# Mutating a nanobody against a GspH domain protein

The target is a general secretion pathway GspH domain-containing protein from Planctomycetaceae, and the sequence used may be just one domain of it.

Target: MLTITIIGILSAVAMPRFSTAIEAQRVKAAAKRIKADLELASRYARSNNLTETITFNTGDHSYSFSSYKDINHQSEVYTIWLNDTPYETTIQTLTMDGNSIAFNAYGIPDRGLTITVINGSLTKTITLEEVTGRVVIQD

Starting nanobody: QVQLVESGGGLVQAGGSLRLSCAASGSTISTNVMGWYRQAPGKQRELVAAISSRGYTNYADSVKGRFTLSRDNAKNTVYLQMNSLKPEDTAVYYCNVNANVQYWGQGTQVTVSS

Predicted starting complex, target first:
Amino acid sequence: MLTITIIGILSAVAMPRFSTAIEAQRVKAAAKRIKADLELASRYARSNNLTETITFNTGDHSYSFSSYKDINHQSEVYTIWLNDTPYETTIQTLTMDGNSIAFNAYGIPDRGLTITVINGSLTKTITLEEVTGRVVIQD
Amino acid sequence: QVQLVESGGGLVQAGGSLRLSCAASGSTISTNVMGWYRQAPGKQRELVAAISSRGYTNYADSVKGRFTLSRDNAKNTVYLQMNSLKPEDTAVYYCNVNANVQYWGQGTQVTVSS
Repeated sequence: MLTITIIGILSAVAMPRFSTAIEAQRVKAAAKRIKADLELASRYARSNNLTETITFNTGDHSYSFSSYKDINHQSEVYTIWLNDTPYETTIQTLTMDGNSIAFNAYGIPDRGLTITVINGSLTKTITLEEVTGRVVIQD
Repeated sequence: QVQLVESGGGLVQAGGSLRLSCAASGSTISTNVMGWYRQAPGKQRELVAAISSRGYTNYADSVKGRFTLSRDNAKNTVYLQMNSLKPEDTAVYYCNVNANVQYWGQGTQVTVSS
């Protein structure tokens, strides 16, 4: 009785940890993608002497660039669907003025933002600091 | 429309100080990022400092610790205090408002003699 109960408890604890680890990897990958893309927008705007705008769609769990093209589809702008493979993550909250952020030709953002993404019960929060453009991933 | 009025430029000896000001006028610009850029002869225009309406700042590495940008939101005016000036700071300084489009002032000459 006691031995079977101990094995059952250990199995129950281990199974949720494996599921949680997968969720954590997906959320972490999504957060890293968002951070990289916010930084990419700043660099692309500066390098190409243009304004680059990222527009978020919280309903589609996506964001797109205004000028930077999709590597695999050169006629289309770069777009990330966070709820698609490999991220399978959704936007829980987006706090910003409006739904877009523009980086000028010097890489300076016109506003800040905070975005929280979620998979299962696990979240990651990404903050872009206004004016500096510093991007930080938080828990 | 946004109009920018710049003042405070001039000639100063190395090690000296100048204070630039830029007043922006126009509807609904109190929340826009404002700043200063400069262009030396034969060089591309570069960021000097930018400030948000909430007081967040971004300084070029070359001016950190020597220049201080501040903002009076009631007047939509930014002030650039330039201390410990070097000949390398010689340039035309442009005020900027970062909005849907970029608004630029006429520029004010800063000349730092050695």

Both chains are numbered sequentially, not by an antibody scheme. The starting site consisted mostly of target loops. The binder's CDR2 and its CDR1 residue V33 met the target's E129 to T132 stretch, CDR3 Q102 met target N104, and framework Y37 and W104 lay against target Y106.

All structures and binding effects here were computed, and none was measured. Each design was compared with its parent, the best design up to that point.

## N58->R

Binder N58, in CDR2, hydrogen-bonded to the backbone of target V131 and lay against V131 and T132. Arginine gave a predicted loss, and the starting design stayed the parent. The complex could not be modelled reliably, but a long, charged side chain may sit poorly beside that valine.

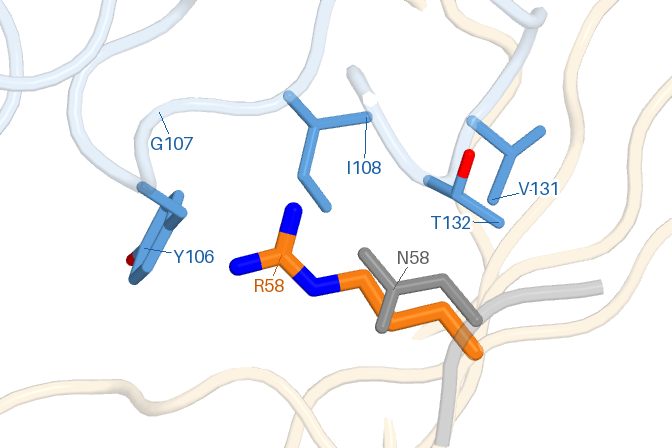
N58->R near target V131 and T132, with the old side chain gray, the new one orange and target residues blue. The close-ups each come from a single predicted structure, whose polar contacts are dashed; a bond that most other predictions lack is treated as absent in the text.

## A50->S, I51->V and S52->P

In the binder's CDR2, A50 and I51 only grazed target V131, while S52 contacted it and hydrogen-bonded to target E130. The triple mutant was predicted to bind far worse, with no dependable placement. Proline removes the hydroxyl and constrains the backbone, though the blame cannot be assigned to one mutation.

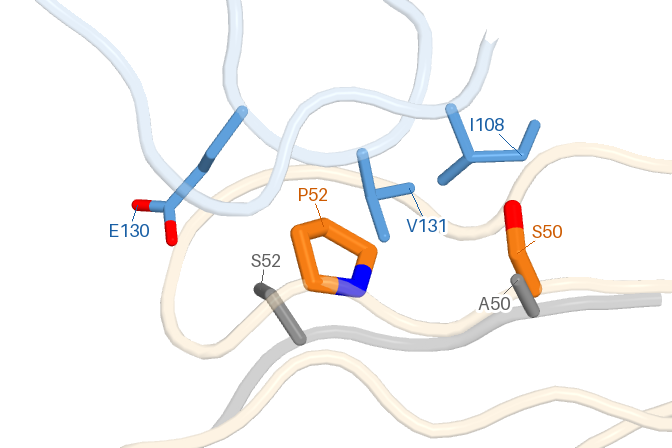
S52->P and A50->S overlaid on the parent's pose, near target I108, E130 and V131.

## S52->K

Here the binder serine bonded to target E130 was changed alone. The result was a large predicted loss and an uncertain binding mode. Lysine complements glutamate in charge, but it is probably too long for a position where serine already reached its partner.

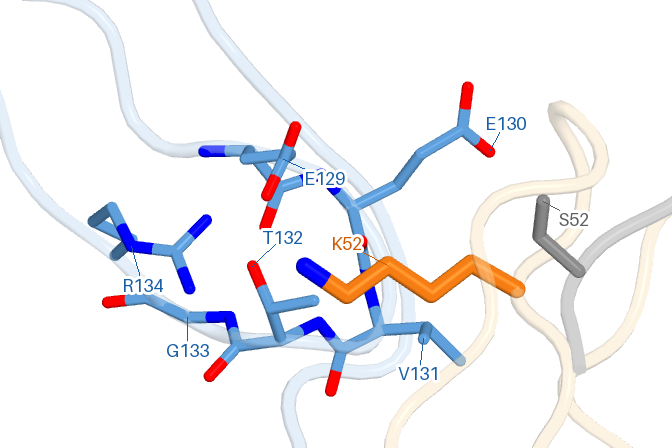
S52->K overlaid on the parent's pose, near target E129, E130 and V131.

## A50->M

Binder A50 made only marginal contact with target V131. With methionine, predicted binding fell sharply and the model found no convincing arrangement. A light contact need not mean there is room to spare, and the larger side chain may have crowded the interface.

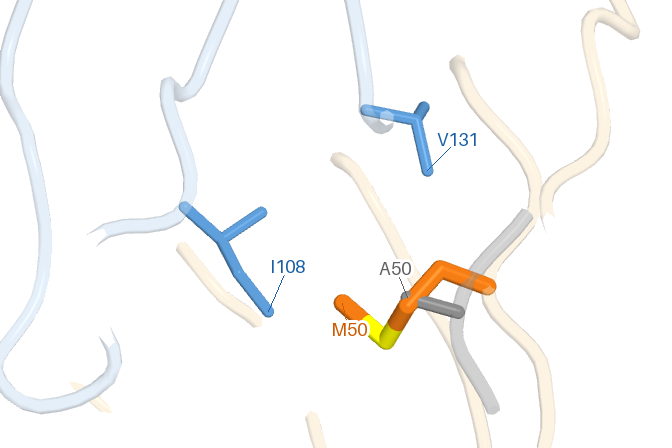
A50->M beside target I108 and V131.

## R54->L, N58->R and N98->D

Binder R54, in CDR2, formed a salt bridge with target E130, and N58 bonded to the target's V131 backbone. CDR3 N98 brushed target N104, I108, P109 and D110. This design was predicted to bind far worse and could not be placed with confidence. It removed the salt bridge, repeated the unfavorable arginine and put an acid near target D110, any of which could have contributed.

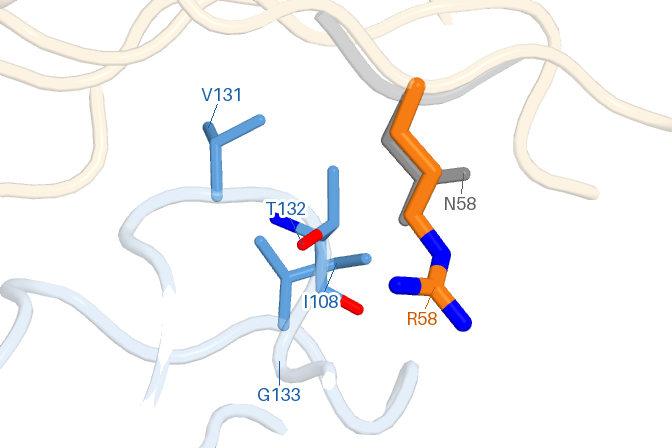
N58->R from the triple mutant, overlaid on the parent's pose near target I108, V131 and T132.

## N58->D

Aspartate kept the shape of binder N58, the residue bonded to the backbone of target V131, while adding a negative charge. A large predicted loss followed, without a trustworthy model of the complex. With both arginine and aspartate faring poorly, charge of either sign seemed unwelcome here.

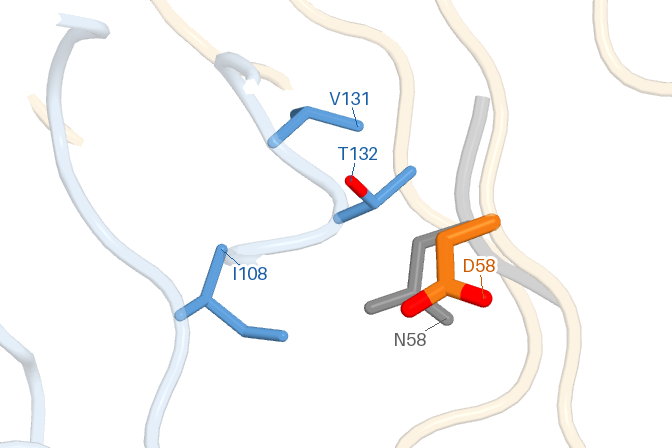
N58->D overlaid on the parent's pose, near target I108, V131 and T132.

## N98->H

Binder N98 lay barely within reach of target N104 and the I108 to D110 stretch. Histidine produced a large predicted gain, and this design became the parent.

H98 hydrogen-bonded to the backbone of target A102, N104 and I108 and rested against A102, N104 and D110. Elsewhere, binder N100 gained a backbone hydrogen bond to target D110, and binder N58 lost contact with target T132. The ring probably filled a space that asparagine had left open.

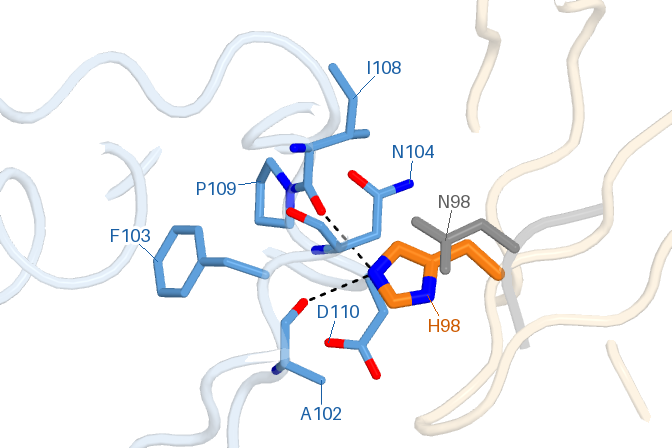
N98->H among target A102, F103, N104, I108, P109 and D110.

## V33->I, S52->R and N58->I

Binder V33 touched target D110 and V131, S52 bonded to target E130, and N58 lay against target V131. Together the mutations were predicted to weaken binding greatly, leaving the binder's position unresolved. Arginine at 52 recalls the earlier lysine and may have been too long, although the isoleucines were not tested separately.

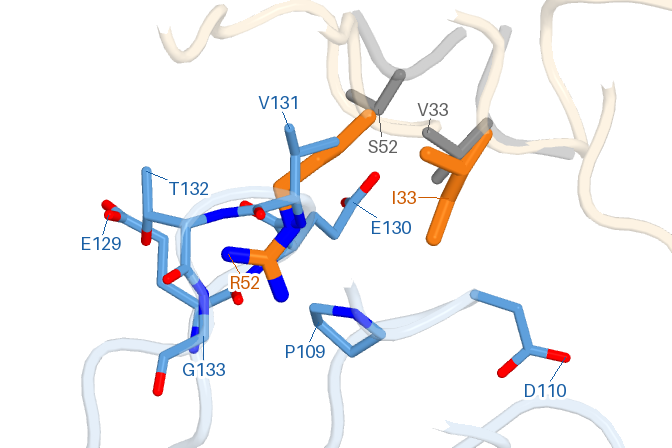
S52->R and V33->I overlaid on the parent's pose, near target D110, E130 and V131.

## Q102->Y

Binder Q102, in CDR3, lay against target N104 and hydrogen-bonded to it. The tyrosine design was predicted to bind far worse. No reliable complex emerged to show why, though a bulky ring may fit poorly where a slender amide had been.

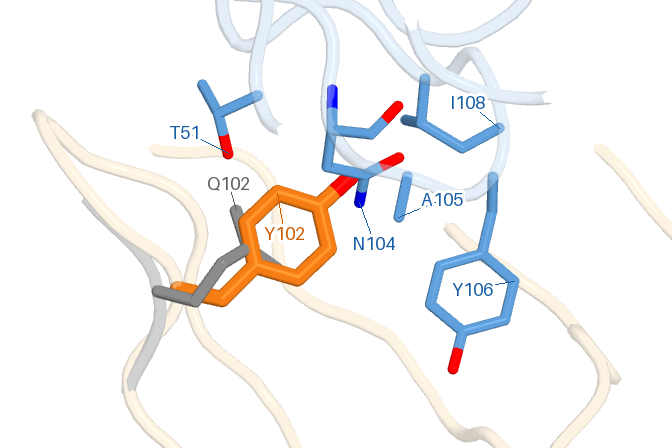
Q102->Y overlaid on the parent's pose, near target T51, N104 and Y106.

## N100->R

Binder N100, also in CDR3, held target D110 through a backbone hydrogen bond. Arginine brought a predicted loss. R100 bonded to target S100 instead and formed no salt bridge with D110, so the new contact apparently did not repay the old one.

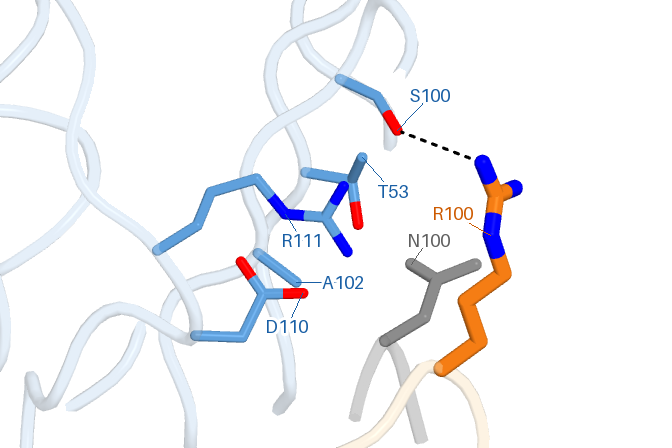
N100->R near target S100, D110 and R111.

## T31->N, S52->T and H98->N

Binder T31, in CDR1, hydrogen-bonded to target D97, and S52 to target E130, while H98 bonded to the target backbone around A102, N104 and I108. The predicted loss was large, and the docking was uncertain. Undoing the favorable histidine is a likely cause, so this says little about the other two mutations.

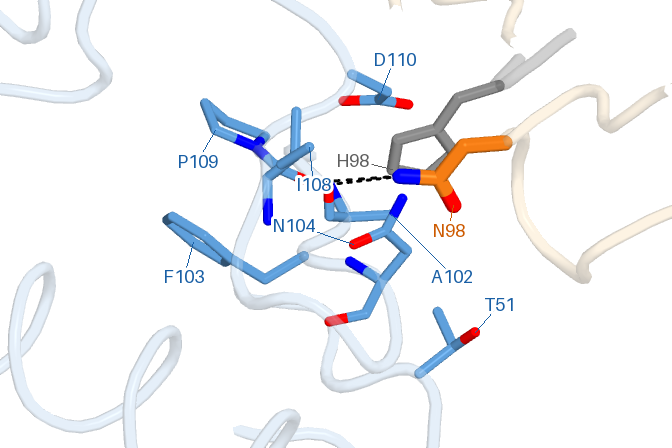
H98->N among target A102, N104, I108 and D110.

## T31->V, Y56->M and Q102->P

Binder T31 and Q102 hydrogen-bonded to target D97 and N104 respectively, and CDR2 Y56 covered target E129 to V131. Predicted binding was essentially unchanged, so the H98 parent was kept.

V31 and P102 made no lasting target contact, while M56 kept the tyrosine's partners and added T132. Binder N32 gained a hydrogen bond to the target's D110 backbone, but N100 lost its bond to D110 and R54 lay less closely against target E130. Gains and losses may have cancelled. In this combination, at least, the bonds from 31 and 102 were dispensable.

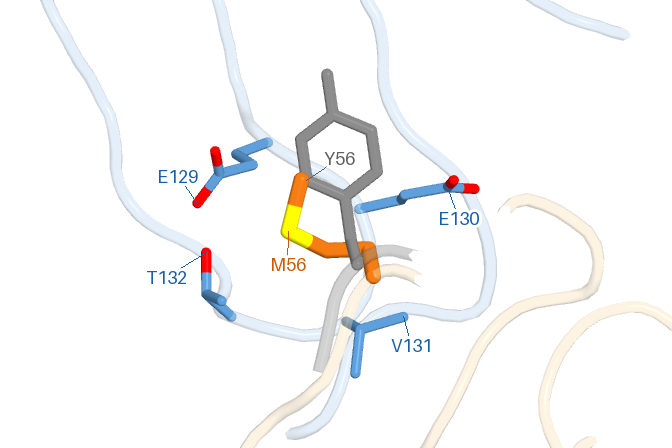
Y56->M against target E129, E130, V131 and T132.

## R54->Y

Binder R54 lay along target E130 and formed a salt bridge with it. Tyrosine was predicted to bind far worse. Y54 still touched E130 but could not pair with its charge, which suggests that the charge mattered more than contact alone.

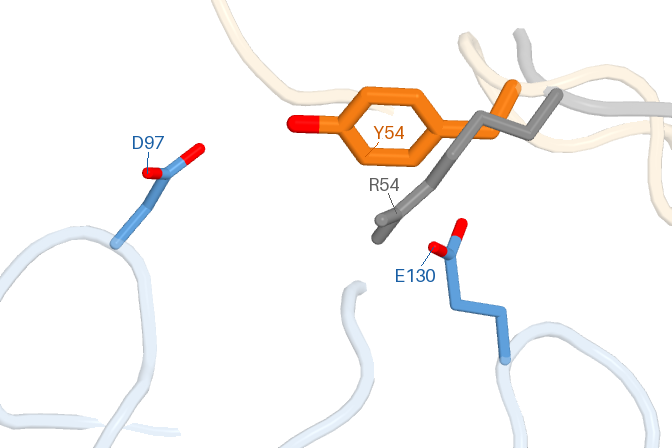
R54->Y near target D97 and E130.

## A99->W

Binder A99, in CDR3, just reached target D110. Tryptophan gave a predicted gain and was carried forward along with H98.

W99 spread across target D97, D110 and R111. The broad indole probably helped by covering surface that alanine could not reach, and such rings often lie well against arginine. Binder H98 gained contact with target F103 while losing its bonds to the A102 and I108 backbone, a hint that those bonds were not essential.

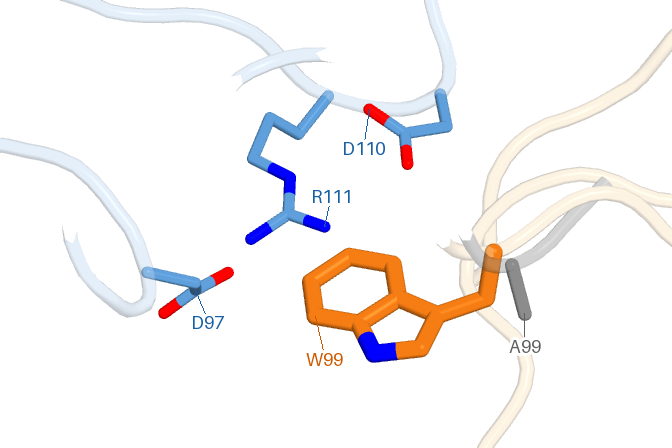
A99->W against target D97, D110 and R111.

## N58->S

In the new parent, binder N58 touched target V131 and bonded to its backbone. Serine left predicted binding about level and was not retained. S58 only skimmed V131, so the hydrogen bond seemed to be worth little here. That fits the idea that the earlier losses at 58 came from charge.

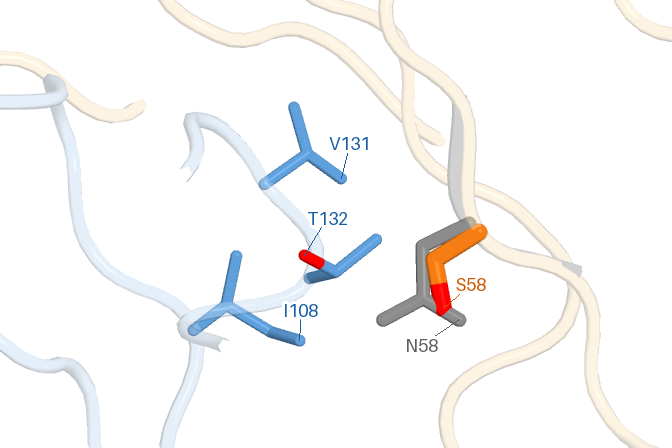
N58->S near target I108, V131 and T132.

## Q102->G

This mutation removed the binder side chain that hydrogen-bonded to target N104. Predicted binding dropped steeply, and the complex was poorly defined. The missing bond is an incomplete explanation, since the proline design had also lacked it. Glycine may additionally have loosened CDR3.

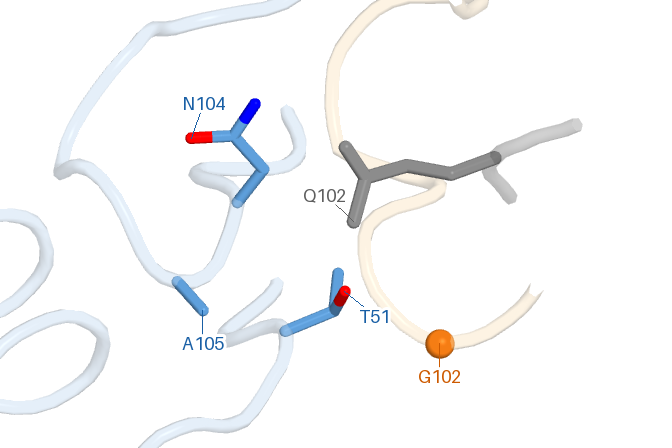
Q102->G overlaid on the parent's pose, near target T51, N104 and A105.

## N32->Y

Binder N32, in CDR1, had no persistent target contact in the parent. Tyrosine nevertheless caused a large predicted loss, with no settled binding mode. The contacts do not explain this, though the ring might have crowded neighboring loops.

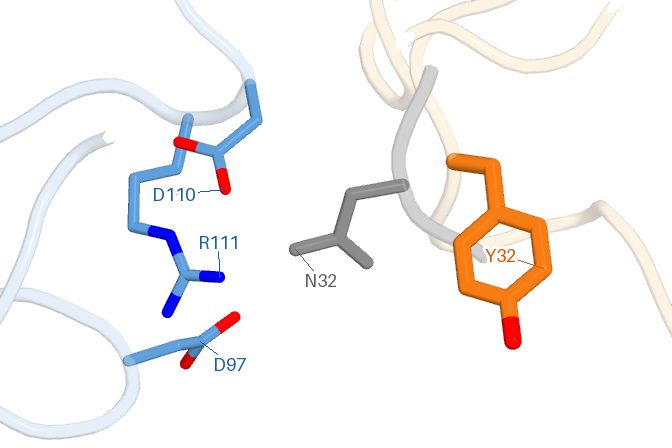
N32->Y near target D97, D110 and R111.

## R54->K, N58->Y and H98->F

Binder R54 paired with target E130, N58 bonded to the target's V131 backbone, and H98 lay against target A102, F103, N104 and D110. The combination was predicted to bind better and replaced the parent.

K54 preserved the salt bridge, and Y58 made only slight contact with V131. F98 kept the histidine's contacts and extended them to target T51 and P109. A fuller fit at 98 is a plausible reason, but no design isolated any of these mutations.

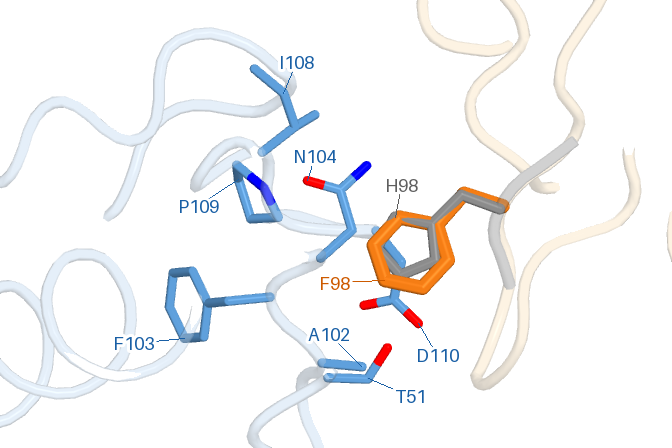
H98->F among target T51, A102, F103, N104, P109 and D110.

## What this target wants from a binder

The best design carried R54->K, N58->Y, N98->F and A99->W. It was predicted to bind far better than the starting nanobody, with a confidently modelled interface.

Final nanobody: QVQLVESGGGLVQAGGSLRLSCAASGSTISTNVMGWYRQAPGKQRELVAAISSKGYTYYADSVKGRFTLSRDNAKNTVYLQMNSLKPEDTAVYYCNVFWNVQYWGQGTQVTVSS

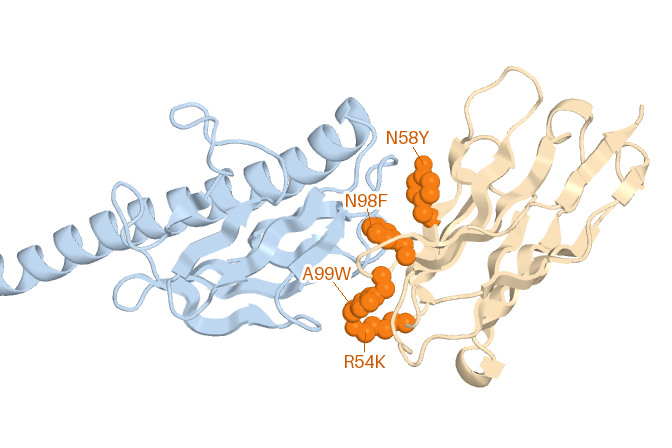
The final complex, with the target pale blue, the binder pale orange and side chains that differ from the start as orange spheres.

In CDR3, the predictions favor a ring at binder position 98, histidine or phenylalanine, between the target's A102 to N104 stretch and D110. They also favor tryptophan at 99, against target D97 and R111. Binder N100, finally bonded to target D110 and R111, and Q102, bonded to target N104, appear worth keeping.

In CDR2, they favor meeting target E130 with a small serine at 52 and a positive side chain at 54. Position 58 accepted neutral residues of quite different sizes. Binder V33 and Y56 covered target V131, while framework Y37, R45 and L47 met target N104, Y106 and I108, although the framework was never varied.

The predictions argue against long side chains at binder positions 50 and 52, loss of the positive charge at 54, either charge at 58, arginine at 100, tyrosine at 32, and tyrosine or glycine at 102.